Target, an ADF-H domain-containing protein from Schistosomatidae: MSELRVAEISEDTADNLKKFKFRKSQNTVALILKIDKEALKIEPEQILEDITLNNLKDSLPYHQPRYILLSYRYEKEDGRVAFPYCLLFSTPMGSATNLKMMYTTSLTNLMHKSGVTKVFELRDLEELSDEWLQENLDRTT

Starting nanobody (VHH): QVQLQESGGGLVQAGGSLRLSCAASGSVTSLNALTWYRQAPGKQREWVATMINENMPVYASSVEGRFTLSRDNAKNTVYLQMNSLKPEDTAVYYCNLYQGGVGYWGQGTQVTVSS

Structure prediction before any mutation:
């Protein structure tokens, strides 16, 4: 019946994705992305550098979805440090169904453009913690 | 060109279960982002669930916990297992696949849940 369209990657987002991938950081960095409903484009909203996951959680809305590209400083128990690249798909319970749909159906475009292969849905922002993320990262290695 | 064919609909009592299938054929490159929608008479088409990839199904809140997506890549088929069905789940269910900037739709399968 109605035609459903998928949000495209804006040029600003494409530029930010390149900068994000080539950053030389020894700390956790997040790129928060938002869909501009009017333009039907994925746009950069904020870059957070040298952050904790609690800081990230405080920067996310409780009533709207977001995409978060994350270069996460993961210090393993044996002292090794890695920087896994992943995408958090925040879908909090307070989000309108049509927004959740729009972000969900557009996610594959972002995955392809960003090159990310590890994607985790965050349905409850209160669950965002180092323990939660590390469990997800370890399960997919 | 992609063709989608839904099947598995029918009449079921409230609390019952059905499994829908969406079989994809033609020049399919991937089943990723294959999506189920439903439409009840006189209502707008409603999003139900999306299979982002084989490991990440995403659901509308109205069906989460009751519906489960899975897929069989060898058969180019995505399944929607519908449990604990309610009369408000009554609708024609459609699958959709977005590929190459084009959305492909199946013809739909009727699901009727009686009280």
């Amino acid at each position: 019946m109605s035609e459903l369209r998928v949000a495209e990657i804006s040029e600003d987002t494409a530029d930010n994705l390149k900068k994000f991938k080539f950053r030389k950081s020894q700390n956790t960095v997040a790129l928060i992305l938002k869909i501009d409903k009017e333009a039907l484009k994925i746009e950069p909203e904020q870059i957070l550098e040298d952050i904790t996951l609690n800081n990230l959680k405080d920067s996310l809305p409780y009533h709207q979805p977001r995409y978060i590209l994350l270069s996460y400083r993961y210090e393993k128990e044996d002292g090794r440090v890695a920087f896994p690249y992943c995408l958090l798909f925040s879908t909090p319970m307070g989000s309108a169904t049509n927004l959740k749909m729009m972000y969900t159906t557009s996610l594959t475009n972002l995955m392809h453009k960003s090159g990310v292969t590890k994607v985790f849905e965050l349905r409850d922002l209160e669950e965002l913690s180092d323990e939660w993320l590390q469990e997800n990262l370890d399960r997919t290695t | 060109q992609v063709q989608l064919q839904e099947s598995g609909g029918g009449l079921v009592q409230a609390g019952g279960s059905l499994r829908l299938s969406c079989a994809a054929s033609g020049s399919v490159t991937s089943l990723n982002a294959l999506t189920w929608y439903r439409q009840a008479p006189g209502k707008q088409r409603e999003w139900v669930a999306t299979m982002i990839n084989e490991n990440m199904p995403v659901y509308a809140s109205s069906v989460e916990g009751r519906f489960t997506l899975s897929r069989d890549n060898a058969k180019n088929t995505v399944y929607l297992q519908m449990n604990s069905l309610k009369p408000e789940d009554t609708a024609v269910y459609y699958c959709n696949l977005y590929q190459g900037g084009v959305g492909y739709w199946g013809q739909g399968t009727q699901v009727t849940v009686s009280s």

The site combines a helical stretch of the target (Thr97 to Met111), neighbouring strands (Phe89, Val119, Glu121), the loop residue Arg123 and the N-terminal segment. Numbering is sequential along each chain and follows no antibody scheme.

At the start, the nanobody's Trp47, Thr50, Ile52 and Val58 gather around target Thr104, and its Met56 reaches the strands. The backbone of nanobody Tyr59 hydrogen bonds to target Lys100, and framework Glu64 forms a salt bridge with target Arg123. Nanobody Tyr37 and Tyr98 meet the target's N-terminal segment. All structures and binding effects here come from a prediction model, so treat them as plausible guesses, not measurements. Each mutant is made from the best design so far, which I call the template, and mutations always refer to the nanobody.

G103N, in CDR3, is predicted to be helpful and becomes the template. The glycine has no steady contact with the target, whereas the asparagine rests against target Leu4 and hydrogen bonds to its backbone. A loop often leaves backbone groups free to pair, so the amide plausibly helps hold this segment in place.

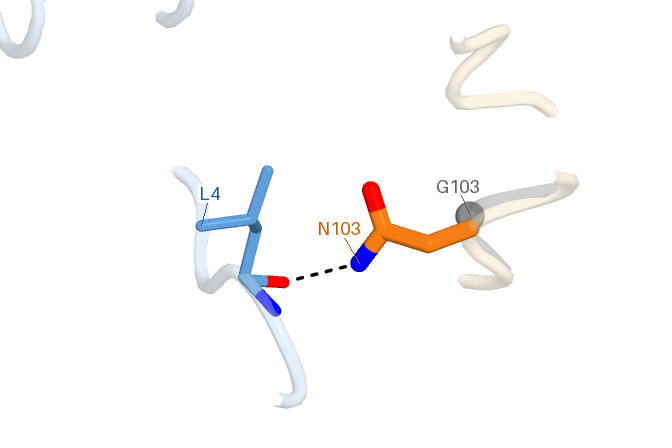
G103N beside target Leu4, with the old side chain in gray, the new one in orange and target residues in blue. Here and below, any dashes link polar atoms that lie close in one sampled model; the discussion ignores those that don't recur across predictions.

With N103I, predicted affinity is lower, so Asn103 stays. Isoleucine cannot make the side-chain hydrogen bond and only grazes target Leu4. Elsewhere, nanobody Val58 loses its contact with target Glu121. Even next to a leucine, a polar group that pairs with the backbone seems to be worth more than extra hydrophobic surface.

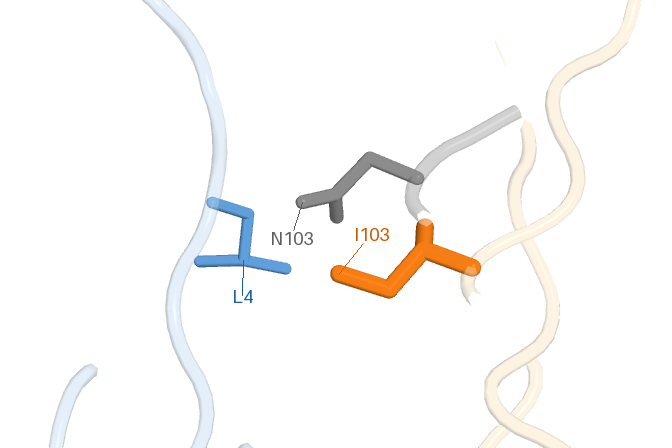
N103I, shown with target Leu4.

I52V, in CDR2, is expected to enhance affinity and is carried forward. In the template, Ile52 touches target Thr104, Leu107 and Met111, while valine keeps only Leu107. The contacts alone therefore don't explain the gain. Perhaps being one carbon smaller lets the residue sit more comfortably against the helix while remaining hydrophobic.

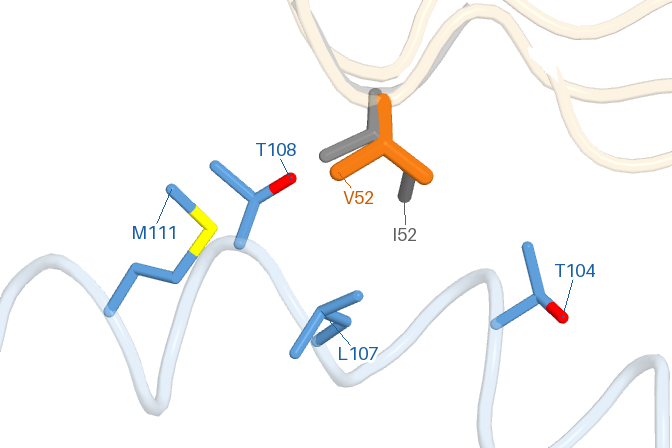
I52V with target Thr104, Leu107, Thr108 and Met111.

Y59W, also in CDR2, makes computed binding go down, and the template keeps its tyrosine. Both residues hydrogen bond to target Lys100 through their backbone, so that contact doesn't account for the loss. The larger indole ring may simply be harder to accommodate.

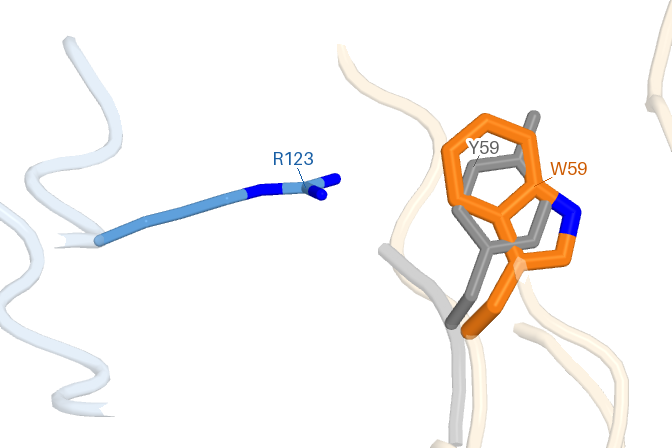
Y59W, shown with target Arg123.

Next door, V58L is predicted to destabilize the complex severely and is dropped. Val58 lies against target Thr104 and Glu121, where helix and strand meet. With leucine, the nanobody can no longer be placed reliably on the target, so there are no new contacts to read. My inference is that this spot suits a short, beta-branched side chain and has little room for a longer one.

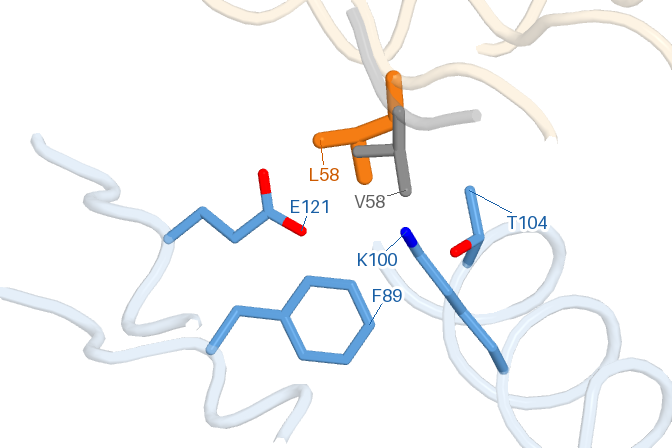
V58L among target Phe89, Lys100, Thr104 and Glu121.

Y59F is predicted to be harmless but offers no real gain, so Tyr59 remains. The backbone hydrogen bond to target Lys100 persists. Since phenylalanine is tyrosine without the hydroxyl, that group appears to contribute little.

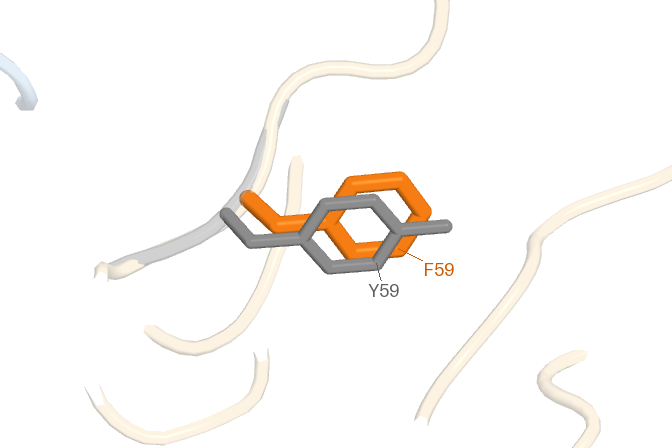
Y59F, with no target residue near enough to be drawn.

For the double mutant V52S/N103V, predicted affinity is much lower, and neither mutation is kept. In the template, Val52 contacts target Leu107, while Asn103 hydrogen bonds to target Glu3 as well as the Leu4 backbone. The mutant has no trustworthy binding pose. Serine puts a polar group at a hydrophobic contact and valine removes a hydrogen-bonding amide, so either could hurt, but their shares can't be separated.

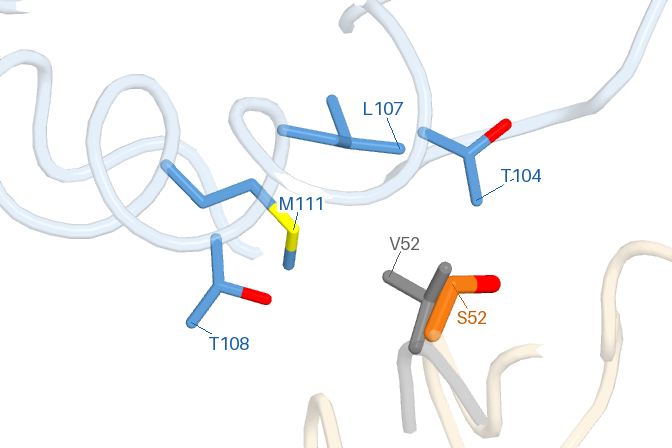
V52S laid onto the earlier design's pose, with target Thr104, Leu107, Thr108 and Met111.

M56A/Y98N is expected to reduce affinity sharply, leaving the template as it is. Met56 in CDR2 spans target Phe89, Leu107, Val119 and Glu121, and Tyr98 in CDR3 leans on target Val6. With both replaced, no convincing complex emerges. Stripping nonpolar surface from two parts of the interface is a likely cause, though this mutant doesn't tell us which loss matters more.

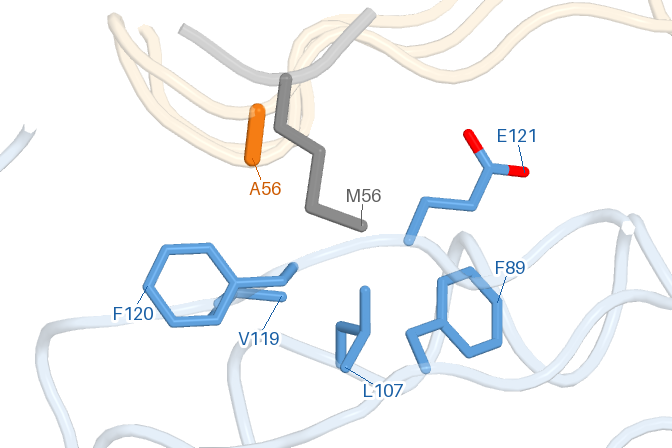
M56A with target Phe89, Leu107, Val119, Phe120 and Glu121.

With M56L, computed binding goes up, and leucine joins the template. Of methionine's partners on the target, it retains only Val119, so the gain isn't evident from the contacts. Leucine keeps a similar hydrophobic bulk with fewer rotatable bonds, which may make it less costly to fix against the strand.

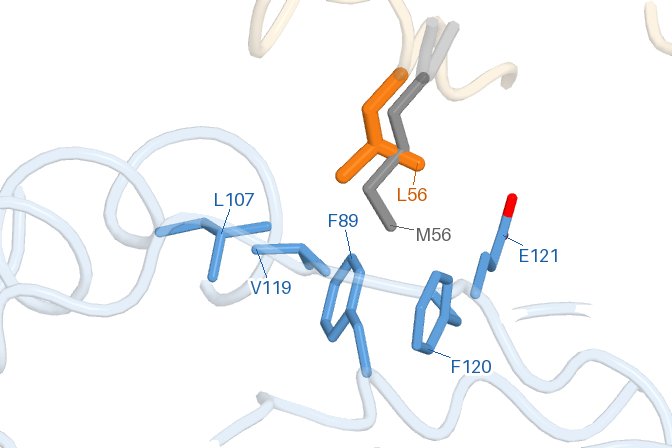
M56L with target Phe89, Leu107, Val119, Phe120 and Glu121.

V58P is predicted to be very harmful and is discarded. Val58 at this stage touches target Phe89 along with Thr104 and Glu121, whereas the proline mutant's placement is uncertain. Proline is close to valine in size, but it lacks a backbone NH and restricts the chain, so it could distort this part of CDR2.

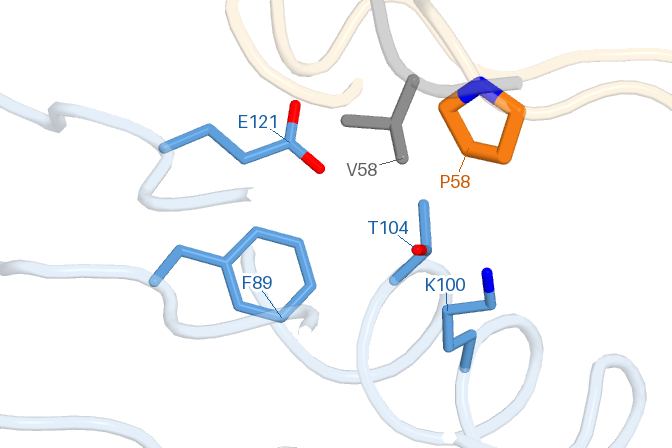
V58P among target Phe89, Lys100, Thr104 and Glu121.

Y59R gives a lower predicted affinity and is not kept. The backbone bond to target Lys100 survives, but the arginine brings a positive charge close to target Arg123. Repulsion is a reasonable suspect, possibly together with the loss of the aromatic ring.

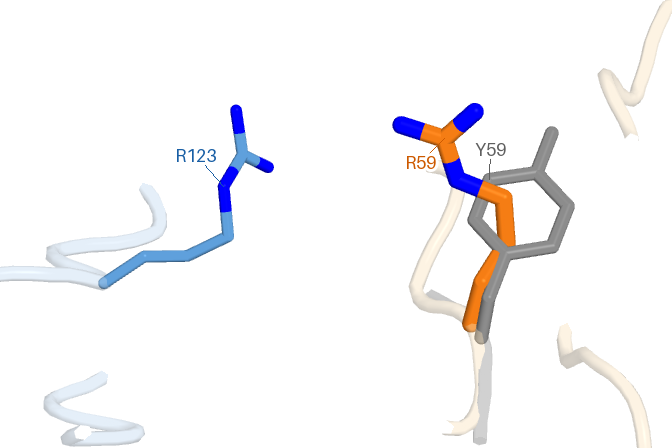
Y59R, shown with target Arg123.

Y98L leaves computed binding about where it is, so the template retains Tyr98. Leucine sits against target Val6 just as tyrosine does. This suggests that the contact needs a reasonably large nonpolar surface, which doesn't have to be aromatic.

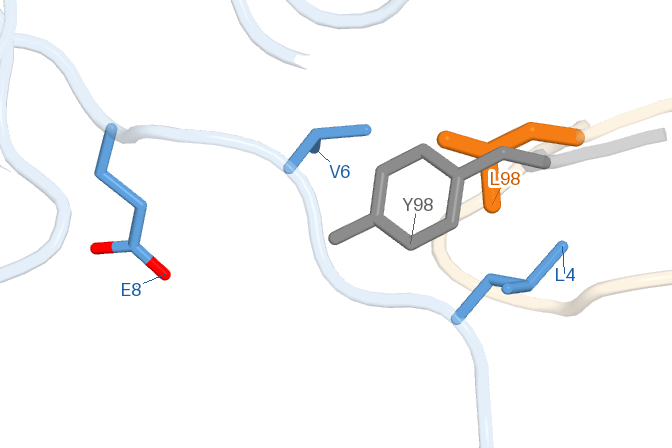
Y98L with target Leu4, Val6 and Glu8.

G101L, in CDR3, is expected to make little difference to affinity, and the glycine stays. Neither residue makes lasting contact with the target, so the added hydrophobic side chain presumably has nothing to work with.

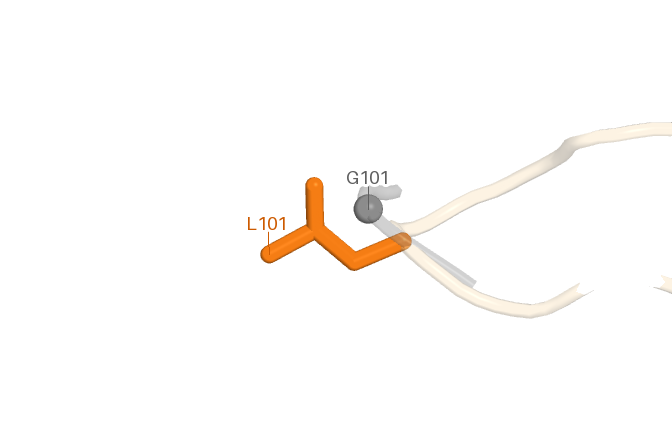
G101L, with no target residue close enough to appear.

T35L/V58N is predicted to destabilize the complex greatly, and both mutations are left behind. Thr35 in CDR1 only brushes target Thr105, while Val58 is seated against target Phe89, Thr104 and Glu121. The mutant yields no dependable pose. A polar residue at 58 is a natural suspect given the other substitutions there, but the extra bulk at 35 may also contribute.

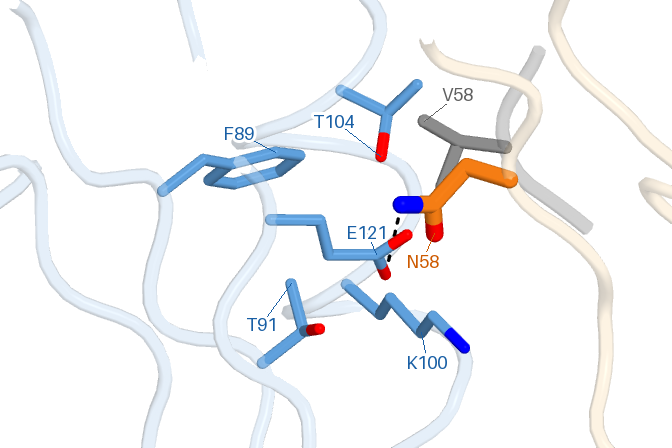
V58N with target Phe89, Thr91, Lys100, Thr104 and Glu121.

With Y59V, computed binding goes down, so tyrosine is retained again. The backbone bond to target Lys100 is unchanged and offers no explanation. Since phenylalanine is tolerated while tryptophan, arginine and valine are not, a single aromatic ring may best support the nanobody's local structure.

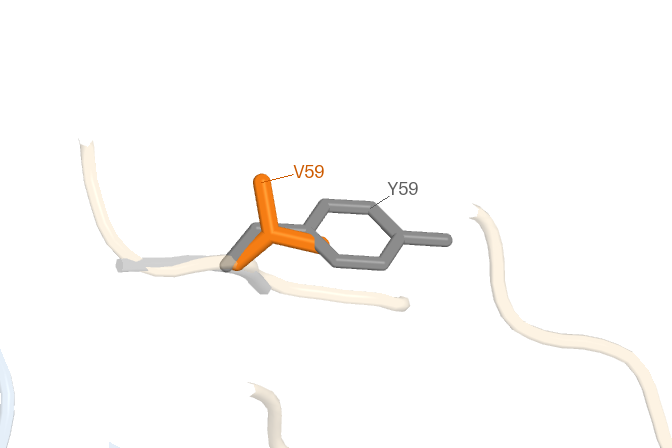
Y59V, with no target residue within drawing range.

A33F/N53T is expected to enhance affinity, and the pair enters the template. In CDR1, Ala33 hardly reaches target Thr108, whereas phenylalanine lies against both Leu107 and Thr108. In CDR2, residue 53 only skims target Met111 before and after. Nanobody Tyr98 also gains a contact with target Thr108. Fuller coverage of the helix is a plausible reason for the improvement, but neither mutation is tested alone, so the credit belongs to the pair.

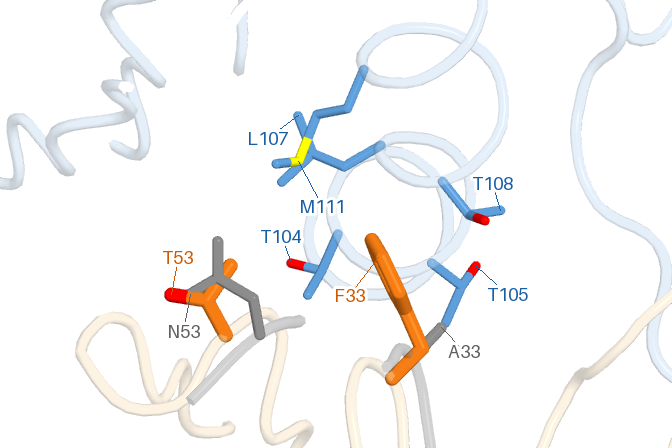
A33F/N53T with target Thr104, Thr105, Leu107, Thr108 and Met111.

The best design overall is thus A33F/I52V/N53T/M56L/G103N. Its predicted affinity is much higher than that of the starting nanobody, and its interface is modelled with confidence.

Final nanobody: QVQLQESGGGLVQAGGSLRLSCAASGSVTSLNFLTWYRQAPGKQREWVATMVTENLPVYASSVEGRFTLSRDNAKNTVYLQMNSLKPEDTAVYYCNLYQGGVNYWGQGTQVTVSS

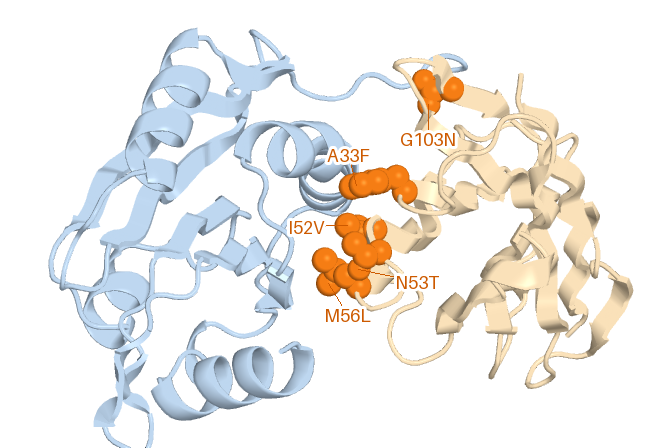
The whole final complex, with the target in pale blue, the nanobody in pale orange and the side chains that differ from the start as orange spheres.

For this target, the predictions favor closely fitted hydrophobic side chains over the helix and strands. That means valine at nanobody position 52 against target Leu107, leucine at 56 against target Val119, and especially valine at 58 among target Phe89, Thr104 and Glu121. Nanobody Phe33, introduced together with Thr53, extends the coverage to target Thr108. At the target's N-terminal segment, they favor a hydrogen-bonding asparagine at nanobody position 103 and a sizeable residue, tyrosine or leucine, at 98. Position 59 does best with tyrosine or phenylalanine.

The rest of the modelled interface comes from nanobody residues that are never varied. Trp47 and Thr50 lie on the helix, Tyr37 and Trp105 touch target Leu4, and Glu64 forms salt bridges with target Lys100 and Arg123.

The predictions argue against leucine or proline at nanobody position 58, a positive charge or a different ring size at 59, and a branched hydrophobic residue in place of Asn103. They also disfavor the double mutations that put small or polar residues at hydrophobic contacts. Fit appears to matter more than reach, since at both 52 and 56 the favored side chain touches less of the target than the one it replaces.